The target is the 30S ribosomal protein S5 alanine N-acetyltransferase from Lachnospiraceae. The binding site spans a helical surface, where hydrophobic side chains sit among lysines, and neighboring strands and loops.

Target sequence: MKIEVTTDRLVLKVLNYDSAQKVLDFYLRNGSVFEKYEPVMGEDFYTLSHQRKLLDFEYKNIIKGIMVRYWIFEKDNPNRIIGTVSYRNIVRPIYESCTIGYKMDQEFLNRGYCSEAIRATIPVIARDYGVHRFEALILPDNKPSIHMVEKIGFKYEGLLKDKININGKRLDHCMYAYLANN

The starting design is a 72-residue minibinder: SDDDLTPEEREFLEALHEMAKLRAQFQRGDSAALSVDELDEIDDAWDRAMDAAKKAGMERKFMRLFQAILRQ

Backbone model:
């Protein structure tokens, strides 16, 4: 398992329970902004105890080989998480697929950081986890996300009706897929 | 059939199916959307399935069966 990936500007890390405060700080800074495209979280989510539990849960799933989550840091600031990229629902052998997710700190948008992180981690997941097909589910009105994945090389495959229930509403999602060269 | 299974094998398959039901119930979305109780239920179900697999001598097969269930 590759627990750290370095790019020109970033360090991408798998984190454990001990990093819960950094993760909590990230969510406290950005929770209201994330709600535009993601579920509203309950008050318990914004506690150190909850974030410790979530990191521990995800670390176990990473060891099981069914997901990976990288937390994004600038090289010059190892104490502040500025985003995350995840590869979940890693299914092998016949599907060789996963679902990508990503979030960026609102202060770090529009700098190419998210695409830099995704471009650096897709090859790692493809080689180390045997993934060929990377799926992204994107709300149709999330144009920045759509533009970014298209520039990376994801291709539009269709509209999935009522795909995800967000805050009590069943919402359509665009399916984009990236096929690794493996 | 169930009649051909040892007690250990039966316990394992039951635990595996319970784990699969829980993962399907909570959808395979972002784990950040799950409550602590839901995270605990999923972890506990996996642990029971792994423990049962060890008793039945089926740890390696557990991982293959787990992947097959996730494909559902």
């Amino acid at each position: 398992m590759k627990i750290e990936v370095t790019t020109d500007r970033l360090v991408l890390k798998v984190l454990n329970y001990d990093s819960a405060q950094k993760v909590l700080d990230f969510y406290l800074r950005n929770g209201s902004v994330f709600e535009k495209y993601e579920p509203v979280m309950g008050e318990d989510f914004y506690t150190l105890s909850h974030q410790r539990k979530l990191l521990d849960f995800e670390y176990k799933n990473i060891i099981k080989g069914i997901m990976v989550r990288y937390w994004i840091f600038e090289k010059d600031n190892p104490n502040r998480i500025i985003g995350t990229v995840s590869y979940r629902n890693i299914v092998r052998p016949i599907y060789e697929s996963c679902t990508i997710g990503y979030k960026m700190d609102q202060e770090f948008l529009n700098r190419g950081y998210c695409s830099e992180a995704i471009r650096a981690t897709i090859p790692v997941i493809a080689r180390d986890y045997g993934v060929h097909r990377f799926e992204a589910l994107i709300l149709p009105d999330n144009k920045p996300s759509i533009h970014m994945v298209e520039k990376i090389g994801f291709k539009y495959e269709g509209l999935l009706k009522d795909k995800i229930n967000i805050n009590g509403k069943r919402l359509d999602h665009c399916m984009y897929a990236y096929l690794a060269n493996n | 059939s169930d009649d051909d299974l040892t007690p250990e094998e039966r316990e394992f398959l039951e635990a595996l199916h319970e784990m699969a039901k829980l993962r399907a119930q909570f959808q395979r979305g972002d784990s950040a959307a799950l409550s602590v109780d839901e995270l605990d239920e999923i972890d506990d179900a996996w642990d029971r399935a792994m423990d049962a697999a060890k008793k039945a001598g089926m740890e390696r097969k557990f991982m293959r069966l787990f992947q097959a269930i996730l494909r559902q």

All structures and outcomes here are computed predictions, and none is confirmed by experiment. Each variant is compared with the baseline, the best design so far. Residues belong to the binder unless marked as the target's.

## Aromatics at 23 and 36

R23 in helix 1 sits near the like-charged target K64, and V36 in helix 2 rests against target H50 and K53. Does R23->W/V36->F compromise binding?

No, predicted binding is about the same, and the baseline stays. W23 meets target I66, while F36 keeps valine's partners. Together, the larger side chains bring no clear benefit.

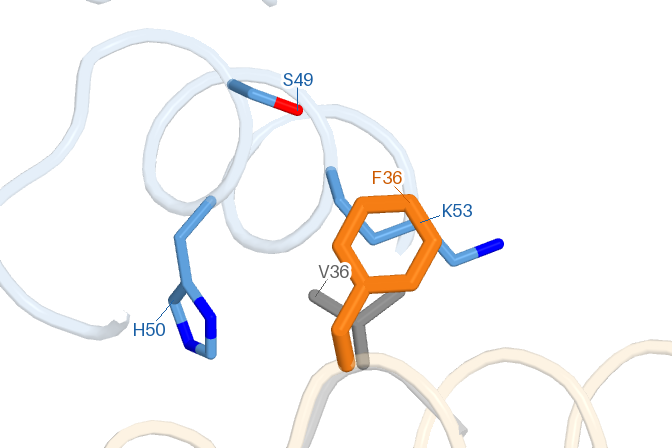
V36->F beside target S49, H50 and K53, with the old side chain gray, the new one orange and target residues blue. Each close-up shows one of several predicted models, with close polar atoms joined by dashes; the text goes by what most predictions agree on, which may be fewer bonds.

## A longer acid and an alanine

D43 in helix 2 touches target F57 and forms a salt bridge with target K60. Q67 in helix 3 hydrogen-bonds to the backbone of target R92. Does D43->E/Q67->A sacrifice binding strength?

Yes, predicted strength falls. E43 preserves aspartate's contacts, but A67 only grazes target V91 and R92, making the lost hydrogen bond the likelier cause.

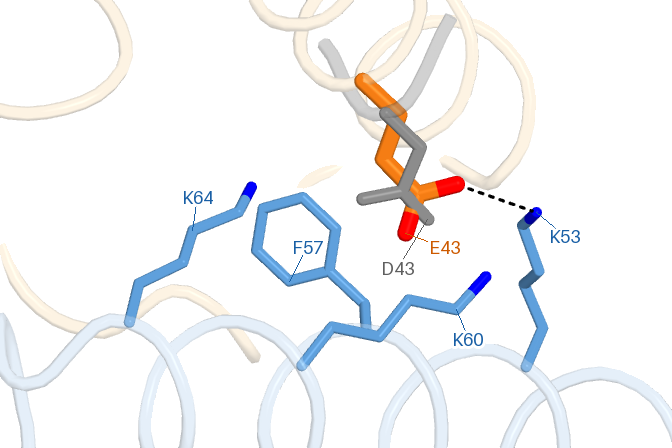
D43->E with target K53, F57, K60 and K64.

## Methionine and glutamate in helix 2

L39 lies against target K53, L54 and F57, a turn from D43 and its bridge to target K60. Is L39->M/D43->E likely to reinforce the interaction?

Yes, the prediction improves, and this becomes the baseline. M39 keeps leucine's partners, and L34 gains contact with target F57. E43 bridges to target K53 as well as K60, though it nears the acidic target D56. Glutamate's reach and methionine's flexibility may both help.

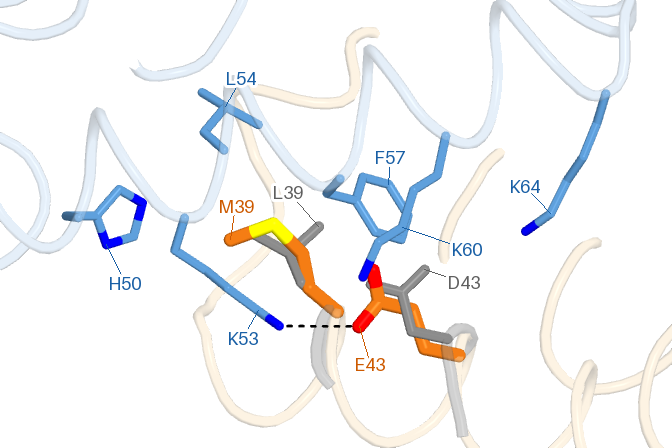
L39->M/D43->E with target H50, K53, L54, F57, K60 and K64.

## Replacing two arginines

In this baseline, R23 touches target I66, and R71 in helix 3 leans on target I94 and Y95. Does R23->W/R71->A weaken binding?

No, it strengthens predicted binding, and both changes carry forward. W23 stays on target I66 and A71 on target Y95. Shedding positive charge near a site rich in lysine and arginine may help, but neither change is tested alone.

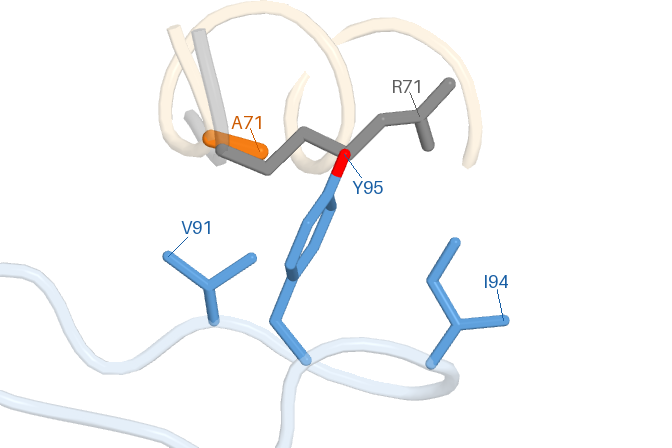
R71->A with target V91, I94 and Y95.

## More bulk at 39 and 71

M39 contacts target K53, L54 and F57, while A71 contacts target Y95. Does M39->F/A71->L cost binding strength?

Yes, the predicted loss is large. F39 adds target H50, and L71 adds target V91. In the binder's loop, however, D30 loses its salt bridge to target R69 and S31 leaves target F57. A rigid ring at 39 may disturb that loop's fit, though L71 could share the blame.

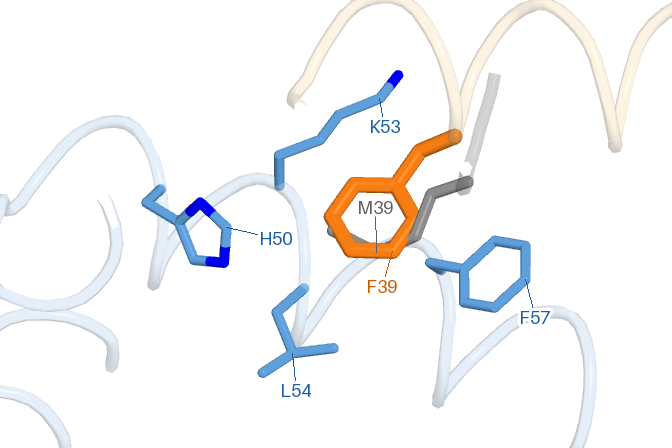
M39->F with target H50, K53, L54 and F57.

## Methionine at 26, tyrosine at 71

F26 in helix 1 rests on target F57, and A71 on target Y95. Is F26->M/A71->Y likely to tighten the interaction?

No, the prediction hardly moves, so the baseline stands. Y71 lies against target V91 and Y95, with a backbone hydrogen bond to the latter. M26 has no lasting target contact, and F66 and L70 leave target I66. Gains and losses may cancel.

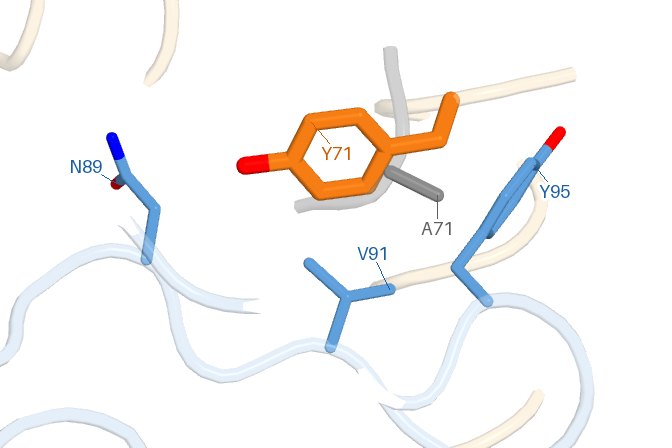
A71->Y with target N89, V91 and Y95.

## Leucine at 26, tryptophan at 71

Starting again with F26 on target F57 and A71 on target Y95, does F26->L/A71->W compromise binding?

No, modelled binding is about level, and neither change is kept. W71 covers target V91 and Y95, but L26 loses touch with the target, and F66 and L70 again leave target I66. Position 71 appears to have room for a large ring.

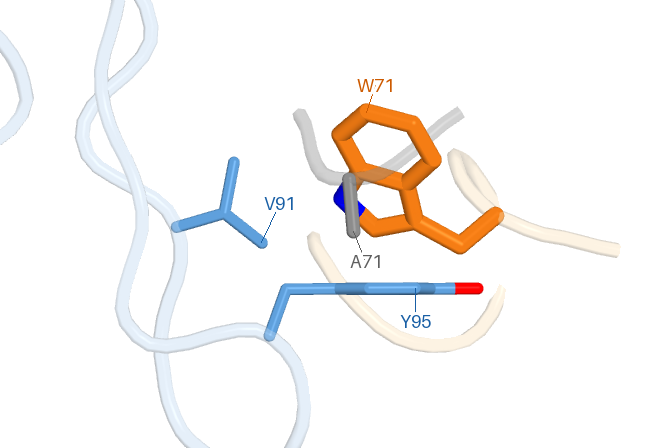
A71->W with target V91 and Y95, the old binder overlaid on the new pose.

## Proline in the loop

R28, in the loop after helix 1, has no consistent target partner in this baseline. Does R28->P sacrifice strength?

No, predicted strength is preserved, though the baseline keeps arginine. P28 only brushes target R88, so the loop seems to accept proline's constraint without profiting here.

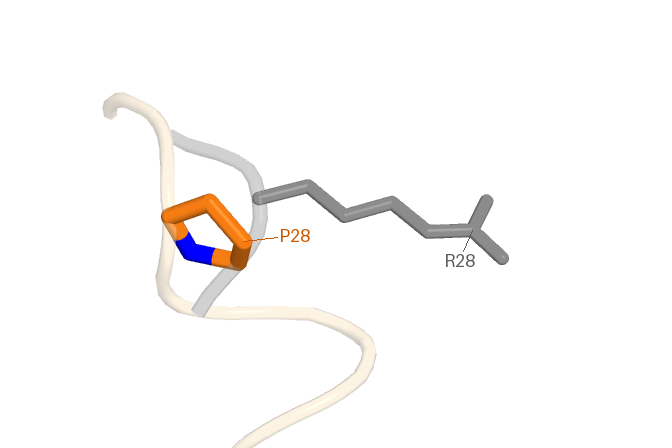
R28->P, with no target residue close enough to draw.

## Changing charges at 33 and 43

A33 in the loop grazes target M41, while E43 pairs with target K53 and K60. Is A33->K/E43->I likely to reinforce the interaction?

No, it is predicted to undermine it severely. K33 reaches target P39, and I43 touches target F57 and K60 but cannot form salt bridges. Losing that attraction is a plausible cause, perhaps compounded by the added positive charge.

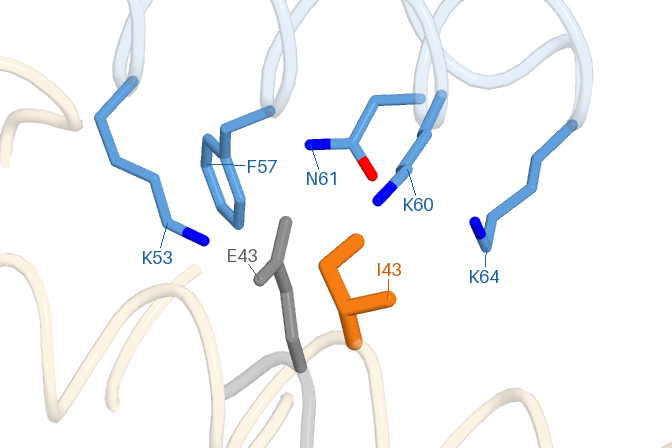
E43->I with target K53, F57, K60, N61 and K64.

## Larger side chains in helix 1

Neither A15 nor M19 holds a contact with the target. Does A15->L/M19->Y impair binding?

No, predicted binding improves, giving a new baseline. L15 stays clear of the target, and Y19 only skims target N61, K64 and I66. Elsewhere, W23 meets target N61, Q27 hydrogen-bonds to the backbone of target N89, and G29 makes a backbone hydrogen bond with target R88, while S31, L70 and A71 lose some packing. The benefit may be indirect, through a shift in how the binder sits.

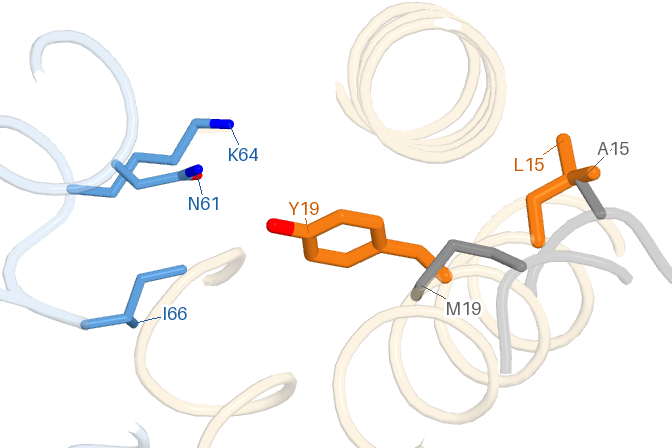
A15->L/M19->Y with target N61, K64 and I66.

## Glycine at 32, leucine at 39

A32 in the loop lightly touches a cluster including target M41, F45, L54 and E58. M39 sits on target K53, L54 and F57. Does A32->G/M39->L give up strength?

Yes, predicted strength drops sharply. L39 keeps the same partners, but G32 reaches less of the cluster and L34 leaves target F57. Glycine may loosen the loop, and branched leucine may fit less well than methionine. This variant cannot separate the two.

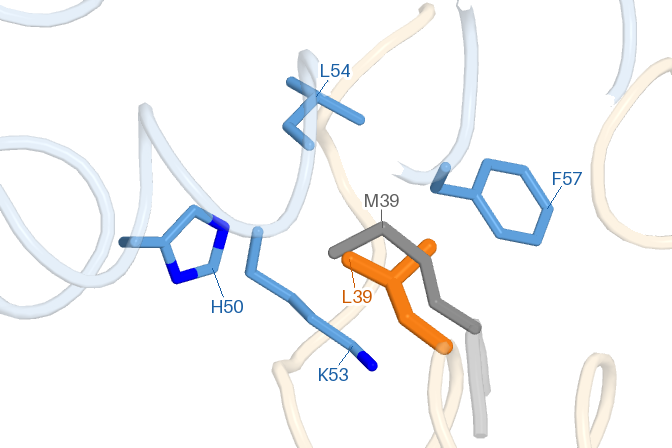
M39->L with target H50, K53, L54 and F57.

## Methionine at 43, tyrosine at 72

E43 bridges to target K53 and K60, and the terminal Q72 just reaches target Y95. Is E43->M/Q72->Y likely to strengthen the interaction?

No, the modelled interaction weakens. M43 retains only target F57, Y72 finds no stable partner, and Q27 and S31 lose hydrogen bonds to the target. As with isoleucine, a hydrophobic side chain at 43 seems a poor substitute for an acid.

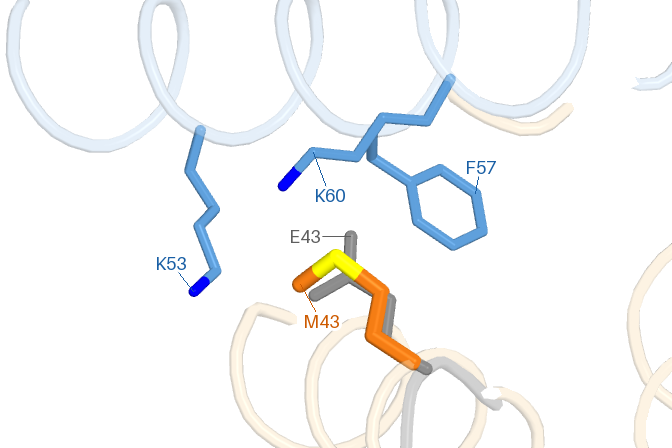
E43->M with target K53, F57 and K60.

## Aromatics in the loop

S31 hydrogen-bonds to target E58, and A32 sits loosely among target M41, F45 and their neighbors. Does S31->Y/A32->W compromise binding?

Yes, predicted binding suffers. Both rings settle on target P39 instead, with Y31 also touching target E38, and the hydrogen bond disappears. They are probably too bulky for the loop's original niche.

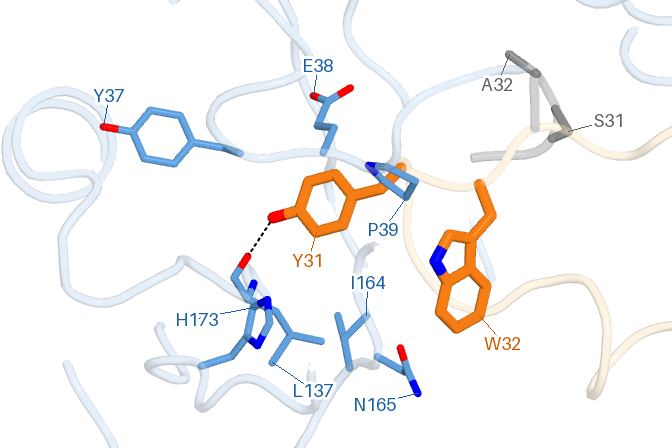
S31->Y/A32->W with target residues including Y37, E38 and P39, the old binder overlaid on the new pose.

## Revisiting position 28

With L15 and Y19 in place, R28 makes glancing contact with target R88. Does R28->P sacrifice strength here?

No, predicted strength improves, and proline joins the baseline. P28 touches target T99 and takes over the backbone hydrogen bond with target R88 from G29. D30 gains a salt bridge to that arginine, while S31 trades its hydrogen bond with target E58 for packing. Since the same change is neutral earlier, proline may stabilize a loop arrangement that depends on the helix 1 changes.

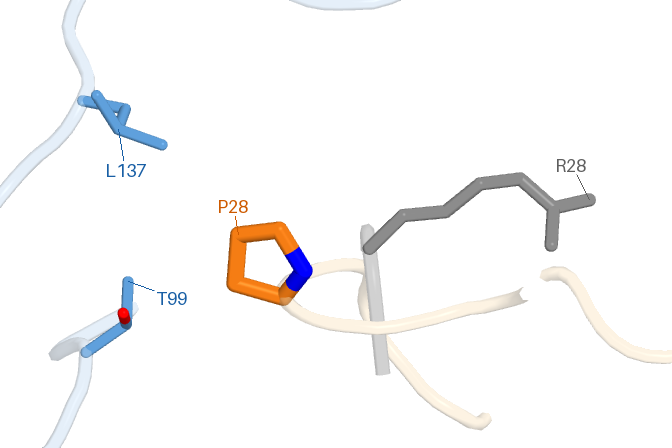
R28->P with target T99 and L137.

## Leucine at 67

Q67 hydrogen-bonds to the backbone of target I90 and R92 and rests on target P93. Is Q67->L likely to reinforce the interaction?

No, the predicted interaction is far weaker. L67 touches target R92, but its side chain cannot hydrogen-bond. Farther away, P28 leaves target T99 and D30 leaves target R88. Together with the alanine variant, this suggests that glutamine anchors helix 3 through its amide.

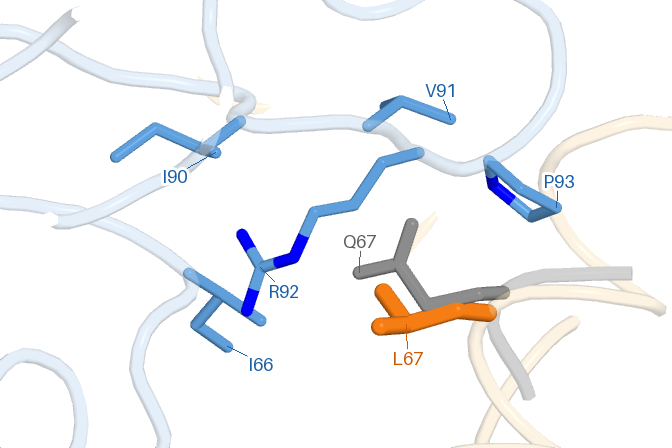
Q67->L with target I66, I90, V91, R92 and P93.

## The resulting design

The best design carries A15->L/M19->Y/R23->W/R28->P/L39->M/D43->E/R71->A. It is predicted to bind far better than the start, with a confidently modelled interface.

Its sequence: SDDDLTPEEREFLELLHEYAKLWAQFQPGDSAALSVDEMDEIEDAWDRAMDAAKKAGMERKFMRLFQAILAQ

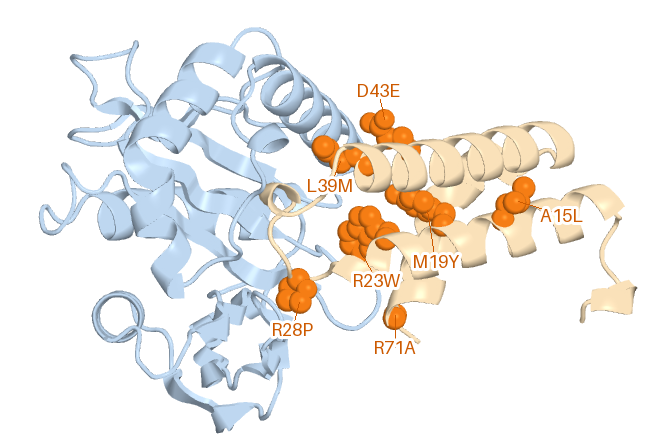
The final complex, with the target pale blue, the binder pale orange and changed side chains as orange spheres.

## What this target wants

Along helix 2, the predictions favor hydrophobic packing around target L54 and F57, bordered by acids. That means flexible methionine at 39 and glutamate at 43 to reach target K53 and K60. In helix 3, they favor glutamine at 67 for hydrogen bonds to the target's loop backbone, a preference supported by a single change.

In the binder's loop, they favor small residues at 31 and 32, beside D30 and its salt bridges to target R69, R88 and K103. Proline at 28 helps once L15 and Y19 are present. W23, against target I66, and A71 are favored as a pair, although position 71 also accommodates aromatics.

The predictions argue against hydrophobic replacements at 43 or 67, large rings at 31 and 32, glycine at 32 and phenylalanine at 39. Apart from leucine at 67, these warnings come from paired changes, so each residue's share remains uncertain.